Nanobody binding to a charged helix of dynein light chain

This site on the dynein light chain of Eutreptiella gymnastica posed the problem of gripping a mostly polar surface. It consisted of a helical face bearing acidic, basic and small side chains, with a charged loop alongside. Such groups are well solvated, so a binder has to compensate for the water it displaces. All structures and binding effects described here were predicted by computation, and none was measured.

Target sequence: MASAVDKKEKEGENVTVTDRKATVIKSEMSEEMTANATRWCNQALDKCKEGTPNQEREIAKHVKEQFDKQYGATWHCGFGSNFGAHVTYEEGRFLLFNVGQYNLILWKHM

Starting nanobody sequence: DVQLQESGGGLVQAGGSLRLSCAASGSTLDNYLVGWWRQAPGKEREFVARILLGTNIKLADSVKGRFTISIDSAENTLALQMNRLKPEDTAVYYCFAVLGGKYWGQGTQVTVSS

Numbering is sequential along each chain and follows no antibody scheme. At the start, the nanobody's CDR1 reached from target D19 and K21 onto the helix, CDR2 met target E31 and K21, and CDR3 lay along target E32, A35, N36 and R39.

1. L52->F in CDR2 was predicted to be beneficial. The leucine had rested against target E31 alone, whereas the phenylalanine also reached target T34, and binder N31 gained contact with target K21. The broad ring probably covered more of the nonpolar carbon in these polar helix side chains. This variant became the best design so far.

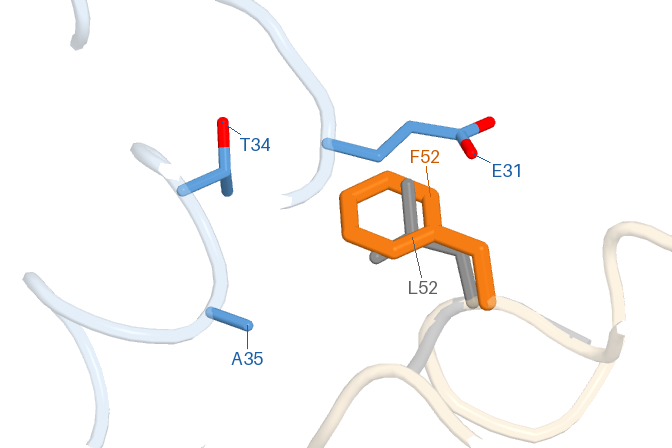
L52->F beside target E31, T34 and A35, with the old side chain gray, the new one orange and target residues blue. These views use one predicted model apiece and draw its polar contacts as dashes; the text goes by what most predictions agree on, which may be fewer bonds.

2. With F52->Q, predicted binding was far weaker. No reliable pose emerged, so the glutamine's contacts were unknown, but a flexible amide was presumably a poor substitute for a ring lying over target E31 and T34.

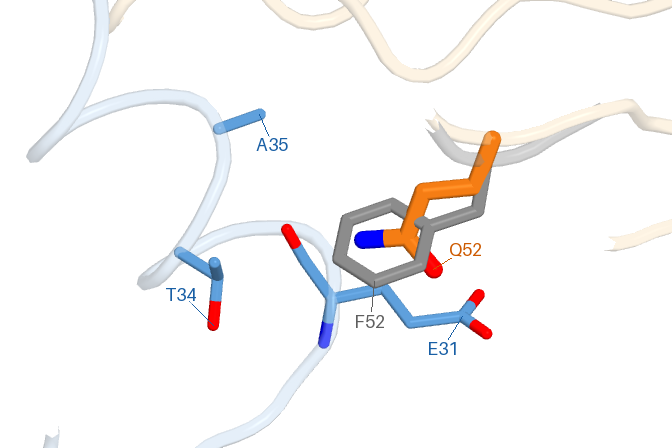
F52->Q overlaid on the earlier pose, near target E31, T34 and A35.

3. F52->K was predicted to be strongly deleterious, and the nanobody could not be placed with confidence. Although lysine might have paired with target E31, the result suggested that covering E31 and T34 mattered more at this position than supplying an opposite charge.

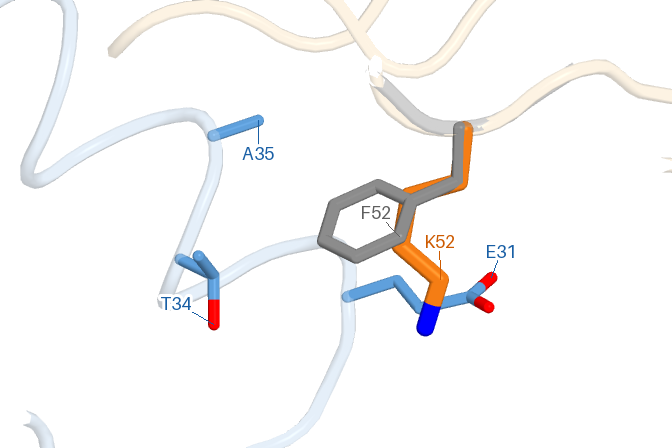
F52->K overlaid on the earlier pose, near target E31, T34 and A35.

4. L33->H/F52->Y was far inferior by the score and gave no dependable pose. Binder L33 had leaned on target E31 and E32, and binder F52 on target E31 and T34. Both edits put polar groups into packing positions, possibly at a cost in desolvation, but their effects could not be separated.

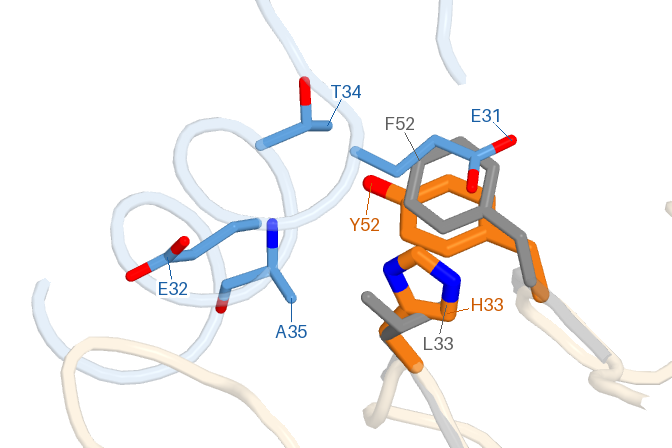
L33->H/F52->Y overlaid on the earlier pose, with target E31, E32, T34 and A35.

5. With G26->D/K102->R, the modelled interface improved. In CDR3, K102 had only grazed target E32 in the best design so far, whereas R102 formed a salt bridge, perhaps helped by its longer reach and broad guanidinium. In CDR1, D26 kept the glycine's backbone hydrogen bond to target R39. Neither edit was tested alone, and both were carried forward.

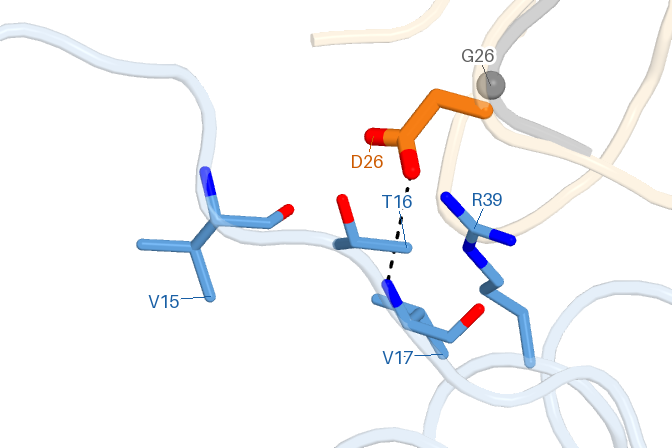
G26->D with target V15, T16, V17 and R39.

6. Y32->I/R102->K was expected to be a much weaker binder, and its placement was uncertain. Binder Y32 had hydrogen-bonded to target D19 and N42 while lying against D19, A35, T38 and R39. Isoleucine lacked both the ring and the hydroxyl, though replacing the arginine that bridged to target E32 may also have contributed.

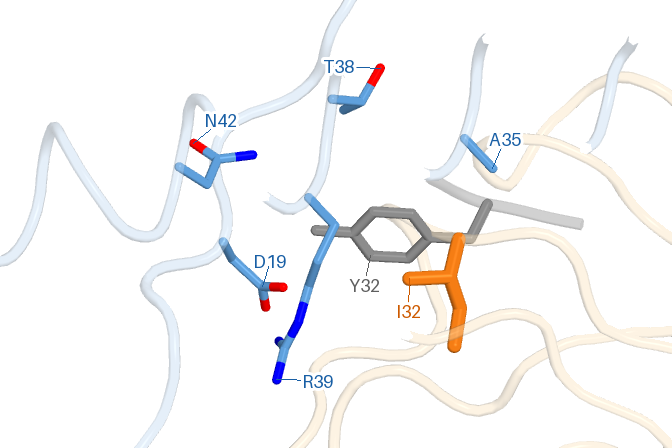
Y32->I among target D19, A35, T38, R39 and N42.

7. Predicted binding was stronger with T28->S/N31->G/T55->N, and all three edits were kept. Binder S28 hydrogen-bonded to target D19, as the threonine's backbone had. Binder G31 gave up the asparagine's hydrogen bonds to the backbone of target D19 and R20, and position 55 made no steady contact before or after. Nearby, binder S27 gained a hydrogen bond to target R39 as binder D26 lost its own, and binder Y32 lost its bond to target D19. Binder D30 exchanged a backbone hydrogen bond to target K21 for a salt bridge, while approaching the like charge of target D19. Glycine may have let CDR1 resettle, but these mixed changes did not clearly explain the gain.

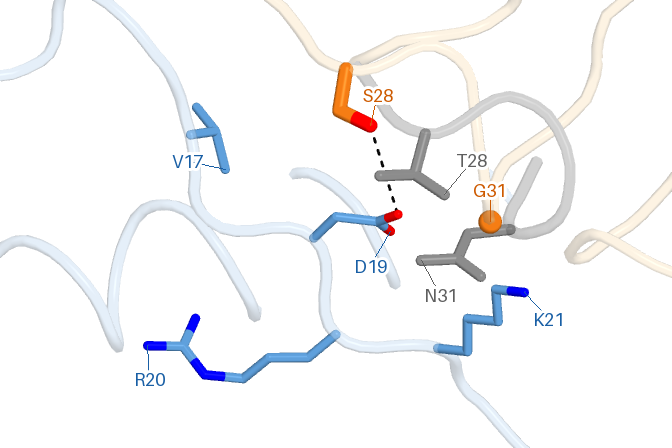
T28->S/N31->G beside target V17, D19, R20 and K21.

8. The modelled interface deteriorated sharply with S27->N/F52->I/L99->F, leaving no trustworthy pose. Binder S27 and the backbone of L99 had both hydrogen-bonded to target R39. Bulkier residues there could have crowded the arginine, while isoleucine at 52 removed the ring over target E31 and T34.

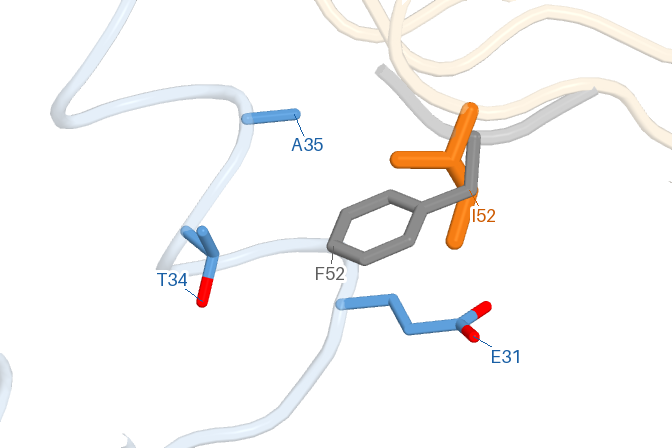
F52->I overlaid on the earlier pose, near target E31, T34 and A35.

9. D30->Y/F52->H was predicted to be highly deleterious, and the binding geometry was unresolved. Tyrosine could not retain the aspartate's salt bridge to target K21, and histidine offered target E31 and T34 a smaller, more polar ring. Either change could have been responsible.

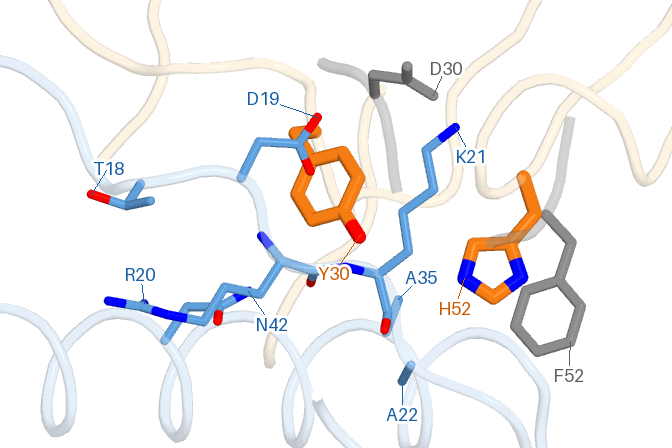
D30->Y/F52->H overlaid on the earlier pose, with target residues including D19, K21, A22 and A35.

10. D26->L/D30->K/Y32->E was far inferior by the score. Binder K30 bridged to target D19 in place of the aspartate's pairing with target K21. The glutamate at binder position 32 bridged to target R39, replacing the tyrosine's packing on target T38 and R39 and its hydrogen bond to N42. Position 26 remained peripheral. The pose shifted, bringing binder L33 and F52 against target A35 and breaking the hydrogen bonds of binder S27 and S28. The new ion pairs apparently did not repay what was lost.

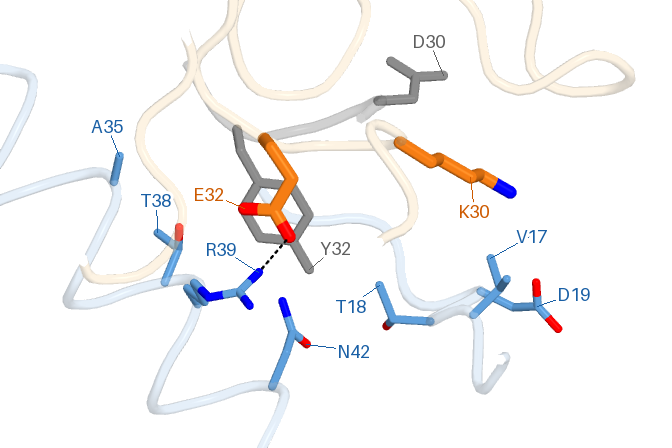
D30->K/Y32->E with target residues including D19, T38, R39 and N42.

11. L33->Y/N56->S was expected to be a stronger binder and became the best design so far. Binder Y33 lay against target E31, whereas the leucine had also touched E32, and position 56 had no steady contact in either form. Binder D30 gained packing against target K21, and binder S27 lost its hydrogen bond to target R39. A second ring may have suited target E31, but the contacts offered no clear explanation.

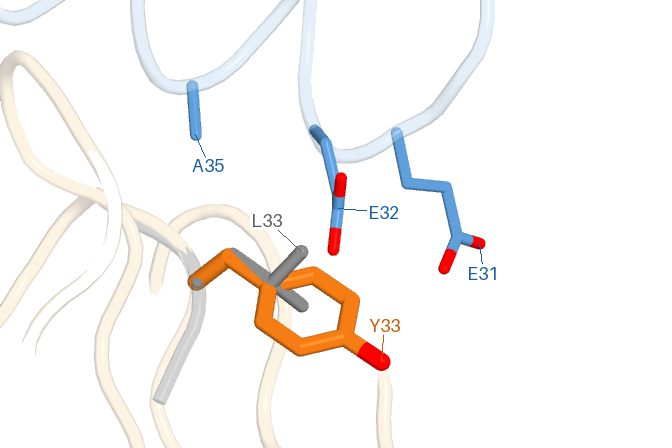
L33->Y beside target E31, E32 and A35.

12. Predicted binding was much weaker for R50->K/F52->K/G101->L, which had no credible pose. The edits replaced the arginine paired with target E31, the ring over target E31 and T34, and a glycine whose backbone bonded to target N36. Lysine at 52 had been damaging alone, so little could be inferred about the other two.

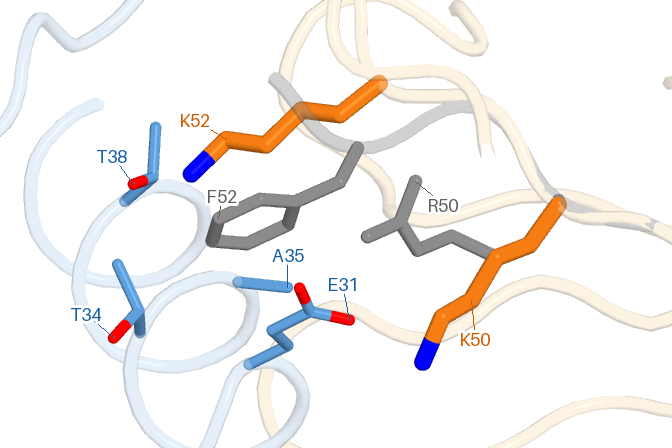
R50->K/F52->K overlaid on the earlier pose, with target E31, T34, A35 and T38.

13. S27->A/D30->W was predicted to be strongly deleterious. Binder A27 only brushed target R39, as the serine had. Binder W30 still lay against target K21 but could not form the aspartate's salt bridge. That loss was the likeliest cause, and a new backbone hydrogen bond from binder L53 to the same lysine evidently did not compensate.

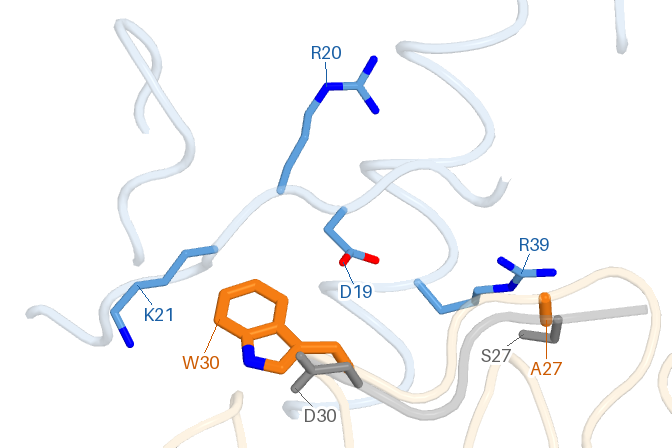
S27->A/D30->W with target D19, R20, K21 and R39.

14. With R50->Y/V98->L, the modelled interface deteriorated severely, and no pose could be trusted. Tyrosine removed the charge paired with target E31. Binder V98 had fitted against target E32 and A35, where the longer leucine may have lacked room.

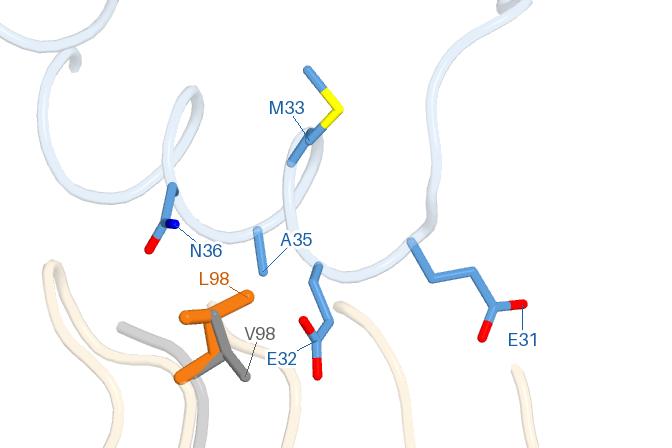
V98->L overlaid on the earlier pose, with target E31, E32, M33, A35 and N36.

15. S28->N/F52->L/L53->F was expected to be a far weaker binder and could not be positioned reliably. Binder S28 had no steady contact by then, while binder F52 covered target E31 and T34 and binder L53 touched target A22. Leucine at 52 had supported a pose in the starting design, so the other edits may have contributed, perhaps through crowding near target A22.

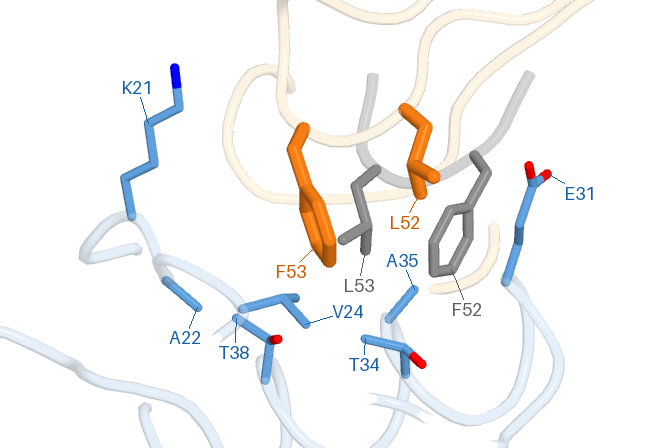
F52->L/L53->F with target residues including K21, A22, V24, E31 and T34.

16. Y32->V/R50->H/R102->Q was greatly inferior by the score, with no convincing pose. Valine removed the tyrosine that met target T38, R39 and N42, and largely neutral residues replaced the arginines paired with target E31 and E32. The cost of each loss could not be distinguished.

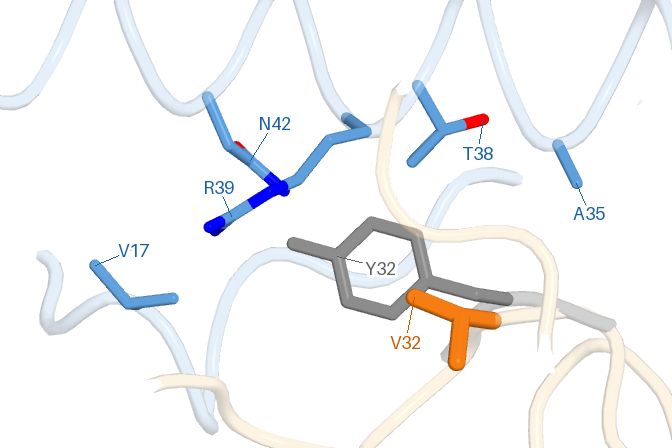
Y32->V overlaid on the earlier pose, with target V17, A35, T38, R39 and N42.

The best design overall was variant 11, which carried G26->D/T28->S/N31->G/L33->Y/L52->F/T55->N/N56->S/K102->R. It was far superior to the start by the score, and its interface was predicted with confidence.

Final sequence: DVQLQESGGGLVQAGGSLRLSCAASDSSLDGYYVGWWRQAPGKEREFVARIFLGNSIKLADSVKGRFTISIDSAENTLALQMNRLKPEDTAVYYCFAVLGGRYWGQGTQVTVSS

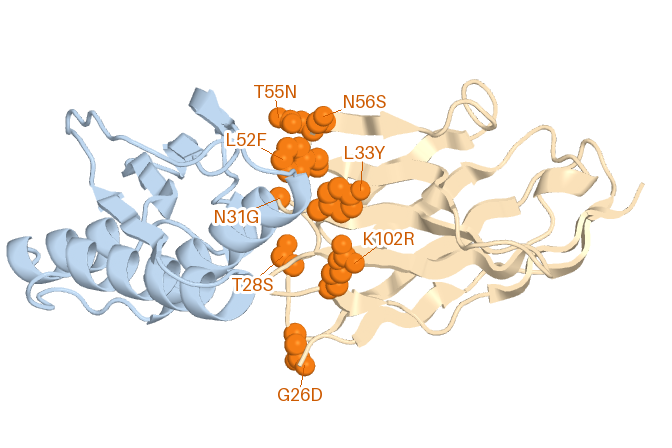
The final complex, with the target pale blue, the binder pale orange and side chains that differ from the start as orange spheres.

The predictions favored aromatic rings laid across the target helix. The clearest case was phenylalanine at binder position 52, over target E31 and T34, since only that position was varied alone. The favored design also placed binder Y33 against target E31, and binder Y32 against target T38 and R39 with a hydrogen bond to N42. Matched charges surrounded the rings, with binder D30, R50 and R102 pairing with target K21, E31 and E32, respectively.

Aliphatic side chains and backbone completed the modelled interface: binder L53 met target A22, binder V98 met target E32 and A35, binder L99 met target R39, and the backbones of binder G100 and G101 bonded to target N36. The predictions argued most directly against a flexible polar or charged residue at 52. On the less certain evidence of combined edits, they also disfavored removing the ring at 32, even for a salt bridge, giving up the existing charge pairs, and adding bulk at 53, 98, 99 or 101.